# Nanobody variants against a bacterial TfoX N-terminal domain-containing protein

Target sequence: MSASPEFVEYIKELFGSSLGALKGSKFFGGFAFKSGSKQFAMIMDNTLYFCVNDKTRPKYEALGMESFSYATQKRRVNVKKYYSAPEDLFEDNEKLIAWAKEAIESAYTGVERVA

Starting nanobody (VHH): QVQLVESGGGLVQPGGSLRLSCAASGFSGGSFRRYAMGWFRQAPGQGLEAVAAISAFEVGVYYADSVKGRFTISRDNSKNTLYLQMNSLRAEDTAVYYCAAGRVRRIRDIGEYDYWGQGTLVTVSS

Predicted complex (target, then binder):
């Protein structure tokens, strides 16, 4: 249920050098990707999530993508800042890179409230 | 050394179904899932074309427009096997079908696949 090393390496390969210098780190239960000081993507439960803002979230929702969520003792928390990447992006790396670049921009242009 | 062996081809009437299998061997433990896999076909007198492909880790799939809704690609990483379920077969589906594996950037791009099977003939005829 975590970010397997093999899947993390696969995503790193797909990103390659096209996004500039990236930093990655493990955190509890997942793996985070940063561009400069901002996290723009993460892997949770072997699922890639991209950072969104108010301008980009609607296209994820229109495709039926779900926000990242987790349970607390009281309720389920939806993290509206992160949505799963559409599966179609994995057909063609150029598409994946374009969405990742948008996610980087979103990470720098907005602060999203946890729902 | 990696080997890919297709099976399941044959003669079938229009509207029928076939299931192709591709058995892979020679991948070191667990490495099969790291490869994109695809089915490519060549009809008599035609070039090789992509039919369907599935990414490493099964996160993305591709189908040619001519087969969407009729064919289903799948893989079983525990058995190192790729499948193609072919339904509602038509005469134009007649071809030699090849299994291929590769570390690719575009799963439909035939030029990026490194390993190829020998092919299995599918004939759709009355």
């Amino acid at each position: 249920m975590s970010a397997s090393p093999e899947f993390v390496e696969y995503i790193k390969e797909l990103f390659g050098s096209s996004l500039g210098a990236l930093k990655g780190s493990k955190f509890f239960g997942g793996f985070a990707f940063k561009s400069g000081s901002k996290q723009f993507a993460m892997i949770m439960d072997n699922t890639l999530y991209f950072c969104v803002n108010d301008k980009t979230r609607p296209k994820y929702e229109a495709l039926g993508m779900e926000s990242f969520s987790y349970a607390t003792q009281k309720r389920r928390v939806n993290v509206k800042k992160y949505y799963s990447a559409p599966e179609d992006l994995f057909e063609d790396n150029e598409k994946l890179i374009a969405w990742a670049k948008e996610a980087i921009e979103s990470a720098y242009t907005g602060v999203e409230r946890v729902a | 050394q990696v080997q890919l062996v297709e099976s399941g081809g044959g003669l079938v009437q229009p509207g029928g179904s076939l299931r192709l299998s591709c058995a892979a061997s020679g991948f070191s433990g667990g490495s099969f899932r790291r490869y994109a896999m695809g089915w490519f076909r060549q009809a008599p007198g035609q070039g090789l074309e992509a039919v369907a492909a599935i990414s490493a880790f099964e996160v993305g799939v591709y189908y040619a427009d001519s087969v969407k809704g009729r064919f289903t690609i799948s893989r079983d990483n525990s058995k190192n096997t790729l499948y193609l379920q072919m339904n509602s077969l038509r005469a134009e589906d007649t071809a030699v079908y090849y299994c291929a594996a590769g570390r690719v950037r575009r799963i439909r791009d035939i030029g990026e696949y490194d390993y190829w099977g020998q092919g299995t003939l599918v004939t759709v005829s009355s």

The site on the TfoX N-terminal domain-containing protein was mostly helical. It combined an aromatic patch (Phe7, Tyr10, Phe90) with acidic residues, among them Glu6, Glu13, Glu87, Glu91 and the loop residue Asp92. Numbering is sequential along each chain and follows no antibody scheme.

In the starting binder, Ala56, Phe57 and Val59 of CDR2 covered the aromatic patch, while Arg34 of CDR1 and Arg103 of CDR3 paired with target Glu13. Further along CDR3, residues 105 to 107 lay against target Glu91 to Asn93.

All structures and outcomes here were computed, and none was checked by experiment. Each variant was made from the best design so far, called the incumbent, and compared with it.

1. Phe57→Ile + Val59→Leu. In CDR2, Phe57 had rested on target Glu6, Phe7 and Tyr10, and Val59 on all three aromatic residues of the patch. Computed binding went down, and the starting design remained the incumbent. The variant could not be placed reliably on the target. Losing a flat ring beside the target's aromatics may have hurt, though the two changes were not separated.

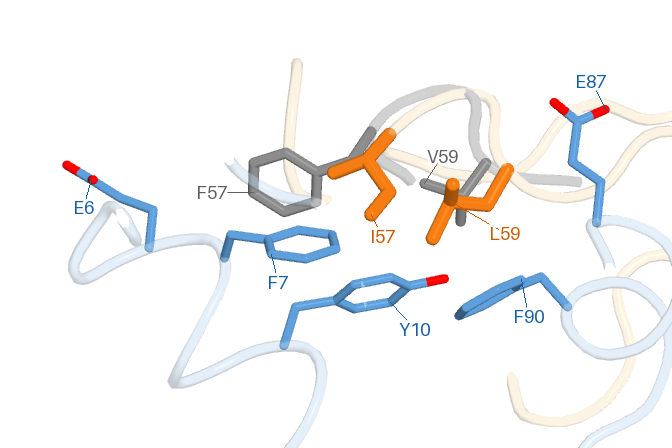
Phe57→Ile + Val59→Leu laid onto the incumbent's pose, with old side chains in gray, new ones in orange, and target Glu6, Phe7, Tyr10, Glu87 and Phe90 in blue. Throughout, dashed lines are the polar contacts of just the one model drawn; the discussion ignores those that don't recur across predictions.

2. Arg34→Tyr + Ala56→Tyr. The arginine had formed a salt bridge with target Glu13, and the alanine had sat against target Tyr10. The pair scored below the incumbent and was dropped. No dependable pose emerged, but tyrosine cannot replace a positive charge, and its ring may have been too large for the space a methyl group had filled.

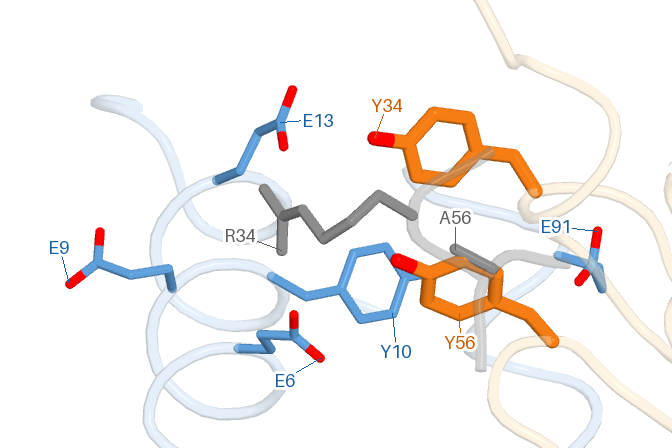
Arg34→Tyr + Ala56→Tyr, with target Glu6, Glu9, Tyr10, Glu13 and Glu91.

3. Ser55→Thr + Phe57→Asn. Ser55 of CDR2 had only grazed target Tyr10 and Phe90, whereas Phe57 had lain against target Glu6, Phe7 and Tyr10. This variant came out behind in the prediction, with its placement uncertain. A small polar amide was probably a poor substitute for a phenyl ring on so aromatic a surface.

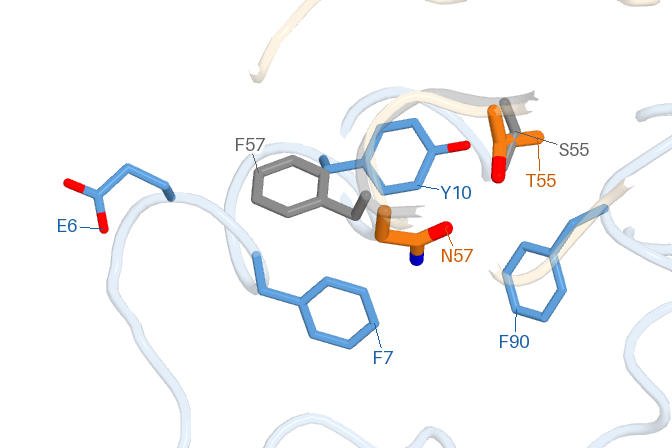
Ser55→Thr + Phe57→Asn overlaid on the incumbent's pose, with target Glu6, Phe7, Tyr10 and Phe90.

4. Tyr62→Ile + Arg103→Gly. Tyr62 of CDR2 had brushed target Glu91, and Arg103 had paired with target Glu13. The combination was computed to be unfavorable and gave no trustworthy contacts. Glycine removed a charge suited to the acidic site and may also have loosened CDR3.

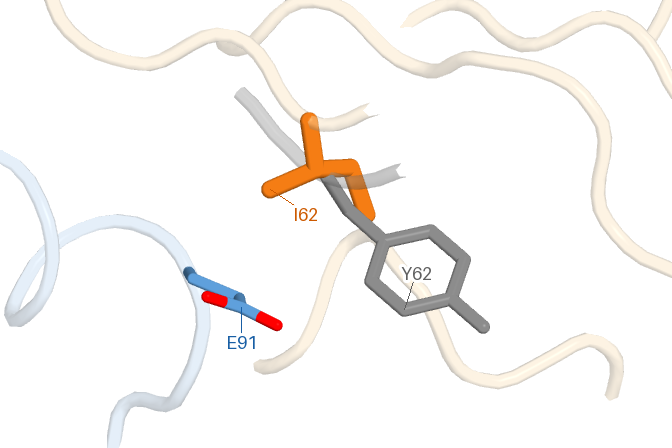
Tyr62→Ile, with target Glu91.

5. Arg103→Gly + Arg106→Thr. These CDR3 arginines had made salt bridges with target Glu13 and Asp92, respectively. The variant scored below the incumbent. Its pose was unresolved, but giving up two charge pairs at once was a likely cause.

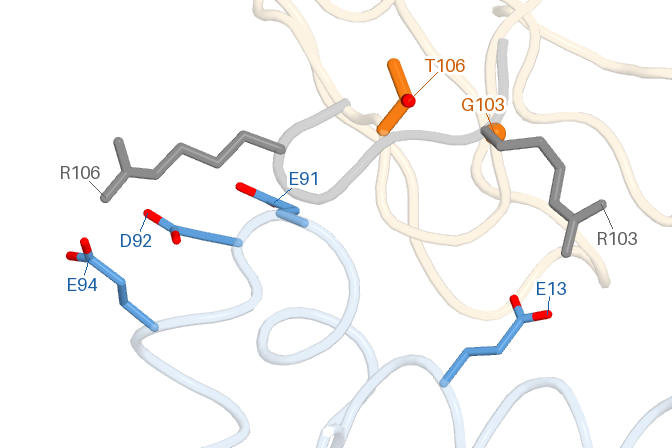
Arg103→Gly + Arg106→Thr on the incumbent's pose, with target Glu13, Glu91, Asp92 and Glu94.

6. Arg34→His + Phe57→Val. Binder Arg34 had reached target Glu13, and binder Phe57 had covered target Glu6, Phe7 and Tyr10. Computed binding fell, and no clear docking arrangement was found. Histidine is shorter than arginine and mostly neutral, and valine offers less surface than phenylalanine, so either could have been responsible.

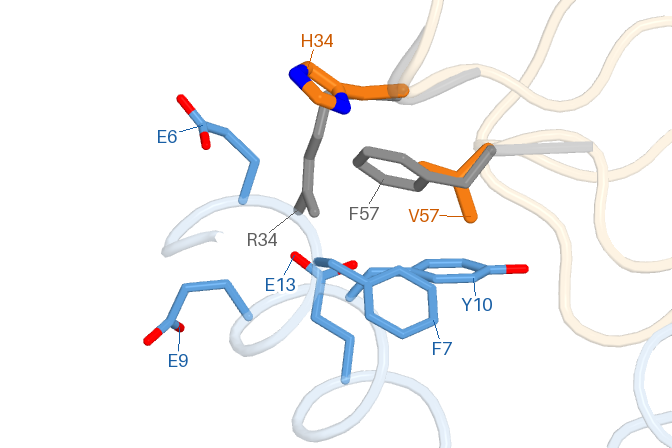
Arg34→His + Phe57→Val on the incumbent's pose, with target Glu6, Phe7, Glu9, Tyr10 and Glu13.

7. Arg34→Lys + Val59→Tyr. The arginine had bridged to target Glu13, and the valine had nestled against the aromatic patch. The prediction put this variant behind, without a reliable pose. Lysine kept the charge but may have lacked arginine's reach, or tyrosine may have crowded the patch.

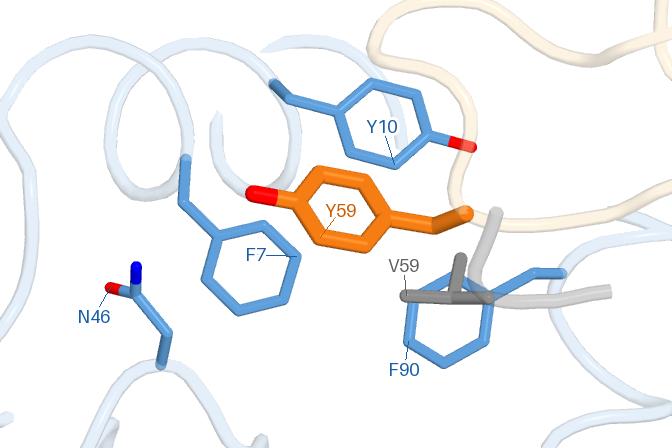
Val59→Tyr, with target Phe7, Tyr10, Asn46 and Phe90.

8. Phe57→Leu + Arg108→Gly. The phenylalanine had contacted target Glu6, Phe7 and Tyr10, while Arg108 of CDR3 had scarcely reached target Asp92. The variant scored below the incumbent and could not be positioned with confidence. Even hydrophobic leucine may have been unable to stand in for the ring, although the lost charge could also have mattered.

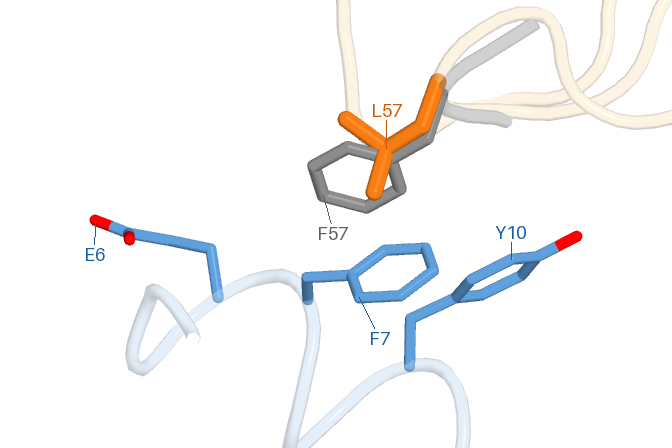
Phe57→Leu on the incumbent's pose, with target Glu6, Phe7 and Tyr10.

9. Val59→Tyr + Arg105→Tyr. The valine had touched target Phe7, Tyr10 and Phe90, and the arginine had lain against target Asn93, their backbones hydrogen-bonded. Computed binding went down, so the starting design still stood. The new contacts were uncertain. Tyrosine at 59 was shared with variant 7, which suggested excess bulk there without proving it.

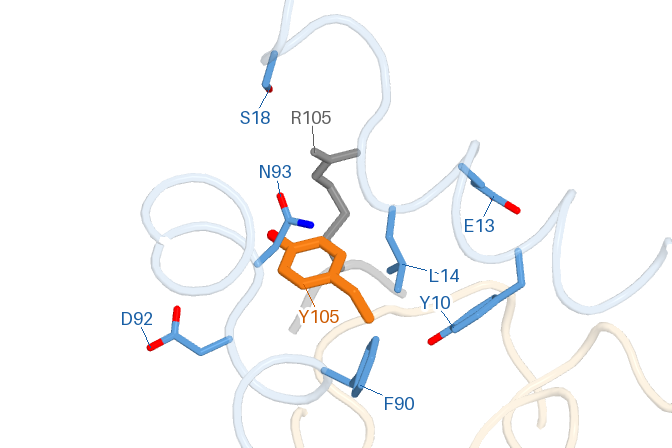
Arg105→Tyr, with target residues including Tyr10, Glu13, Phe90, Asp92 and Asn93.

10. Val59→Leu + Tyr62→Trp. Binder Val59 had sat on the aromatic patch, and Tyr62 had made only glancing contact with target Glu91. This variant came out ahead in the prediction and became the incumbent. Leu59 kept the same three aromatic partners, while Trp62 now packed against target Glu91. The broader indole ring plausibly closed a gap, though its effect was not isolated.

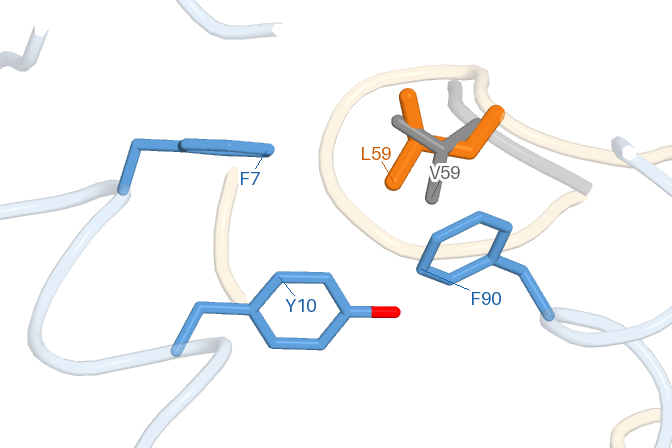
Val59→Leu, with target Phe7, Tyr10 and Phe90.

11. Arg33→Ser + Val61→Thr. In the new incumbent, Arg33 of CDR1 had a salt bridge with target Glu6, and Val61 of CDR2 skimmed target Glu91. Computed binding was essentially unchanged, and neither change was kept. Ser33 and Thr61 touched those same partners only lightly. The lost salt bridge apparently contributed little, as is common for charge pairs exposed to water.

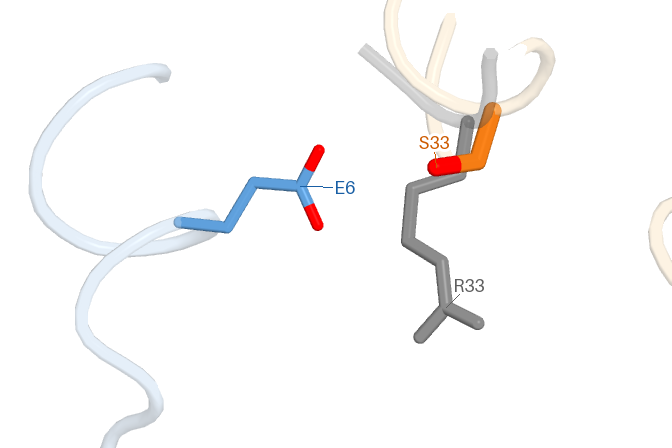
Arg33→Ser, with target Glu6.

12. Gly60→Ala + Val61→Tyr. These CDR2 neighbors had been in marginal contact with target Glu87 and Glu91, respectively. Computed binding went up, and both changes were carried forward. Ala60 settled against target Phe90 and Glu91, whereas Tyr61 still only grazed Glu91. The added methyl group may have filled space and steadied the loop, but a contribution from the tyrosine could not be excluded.

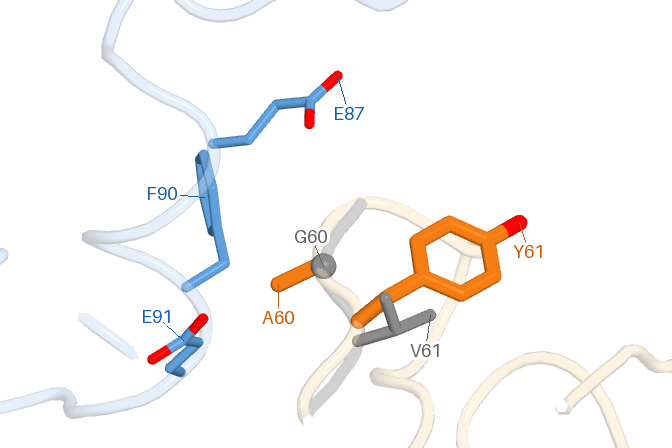
Gly60→Ala + Val61→Tyr, with target Glu87, Phe90 and Glu91.

13. Leu59→Pro + Ala60→Gly. The leucine had covered the aromatic patch, and the alanine had met target Phe90 and Glu91. The variant scored far below the incumbent and had no credible pose. Proline restricts the backbone and glycine frees it, so together they may have reshaped CDR2 while also removing nonpolar contact.

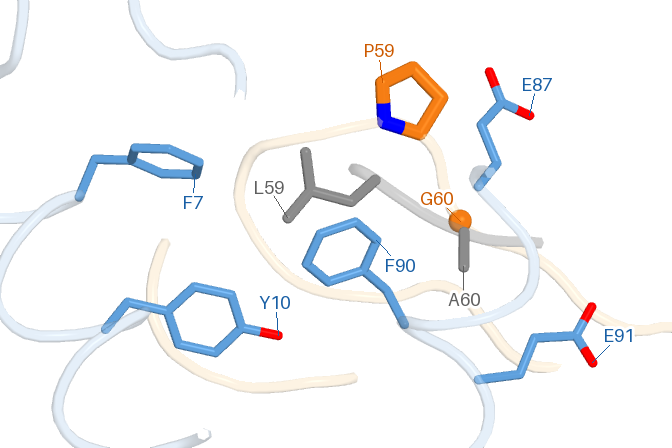
Leu59→Pro + Ala60→Gly on the incumbent's pose, with target Phe7, Tyr10, Glu87, Phe90 and Glu91.

14. Arg105→Thr + Arg106→Asn. Binder Arg105 had held target Asn93 through packing and a backbone hydrogen bond. Arg106 had leaned on target Asp92 and formed salt bridges with it and Glu94. The pair was computed to be unfavorable and was dropped. Thr105 preserved both interactions with Asn93, but Asn106 only brushed target Glu91, making the lost charge pairs the likelier explanation.

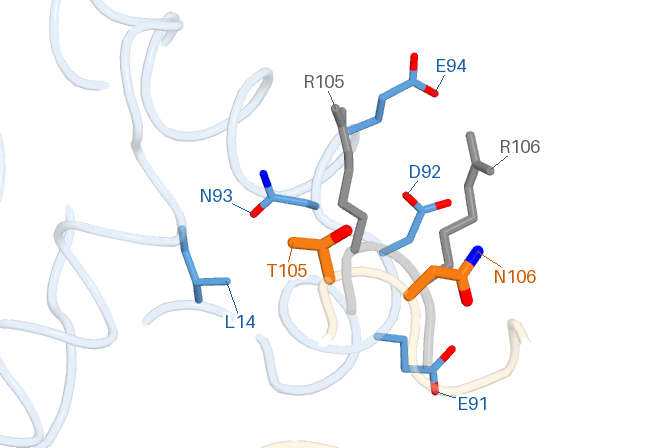
Arg105→Thr + Arg106→Asn, with target Leu14, Glu91, Asp92, Asn93 and Glu94.

15. Leu59→Asp + Ile107→Met. The leucine had lain on target Phe7, Tyr10 and Phe90, and Ile107 of CDR3 had packed against target Glu91 with a hydrogen bond between their backbones. Computed binding went down sharply, leaving no reliable pose. A carboxylate was probably costly on a nonpolar patch surrounded by acids, and methionine's share remained unknown.

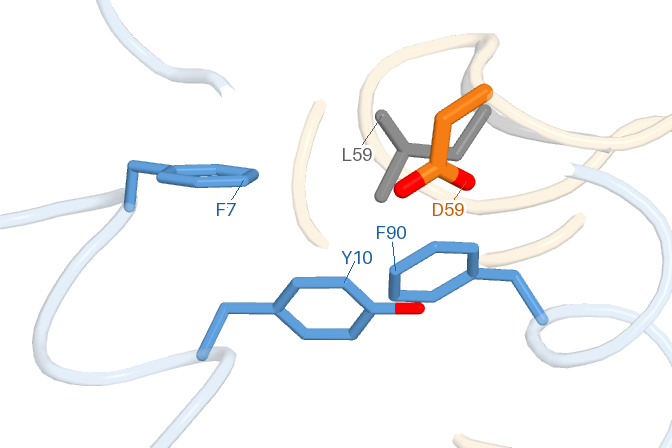
Leu59→Asp on the incumbent's pose, with target Phe7, Tyr10 and Phe90.

16. Glu58→Ser + Leu59→Val. Glu58 of CDR2 had no consistent target partner, and Leu59 had occupied the aromatic patch. The variant scored above the incumbent and replaced it. Ser58 likewise made no steady contact, Val59 now lay against target Glu87 and Phe90, and binder Arg34 gained packing on target Tyr10. Removing a negative charge near an acidic surface may have helped, though the contacts did not settle which change mattered.

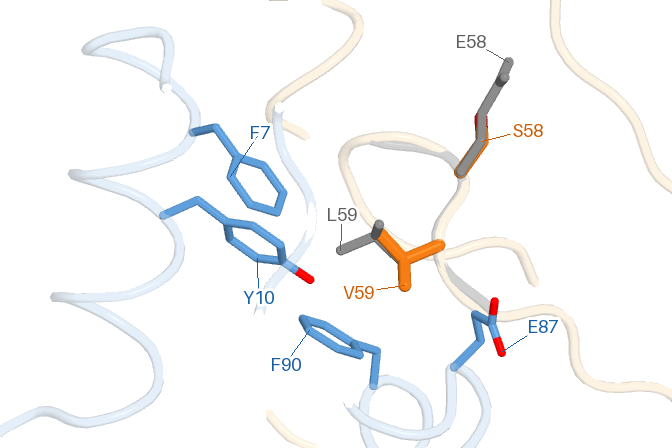
Glu58→Ser + Leu59→Val, with target Phe7, Tyr10, Glu87 and Phe90.

Variant 16 was the best overall and came out far ahead of the start in the prediction, with an interface modelled at moderate confidence. Its net changes were Glu58→Ser + Gly60→Ala + Val61→Tyr + Tyr62→Trp, all in CDR2.

Final sequence: QVQLVESGGGLVQPGGSLRLSCAASGFSGGSFRRYAMGWFRQAPGQGLEAVAAISAFSVAYWYADSVKGRFTISRDNSKNTLYLQMNSLRAEDTAVYYCAAGRVRRIRDIGEYDYWGQGTLVTVSS

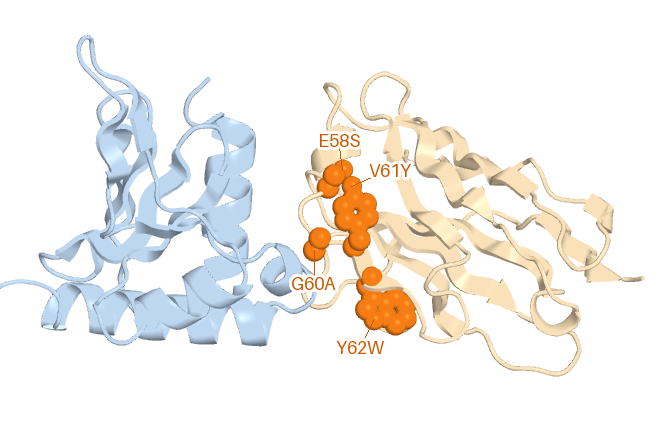
The whole final complex, with the target in pale blue, the binder in pale orange, and side chains that differ from the start as orange spheres.

The predictions favored a binder that met the target's aromatic patch with nonpolar CDR2 side chains: alanine at 56 and 60, phenylalanine at 57, and valine or leucine at 59. Neutral serine at 58, tyrosine at 61 and tryptophan at 62 each belonged to a favorable pair, with the tryptophan adding packing on target Glu91 when introduced.

Around that core, they favored keeping binder Arg34 facing target Glu13 and Arg106 facing target Asp92, along with the backbone hydrogen bonds from binder positions 105 and 107 to target Asn93 and Glu91. Binder Arg33 appeared dispensable. Both variants lacking Arg103 fell behind, although its salt bridge was not among the final contacts.

The changes to avoid, as far as paired changes could show, were removing the ring at 57, placing tyrosine at 56 or 59, placing proline or aspartate at 59, returning to glycine at 60, and stripping arginines from CDR3.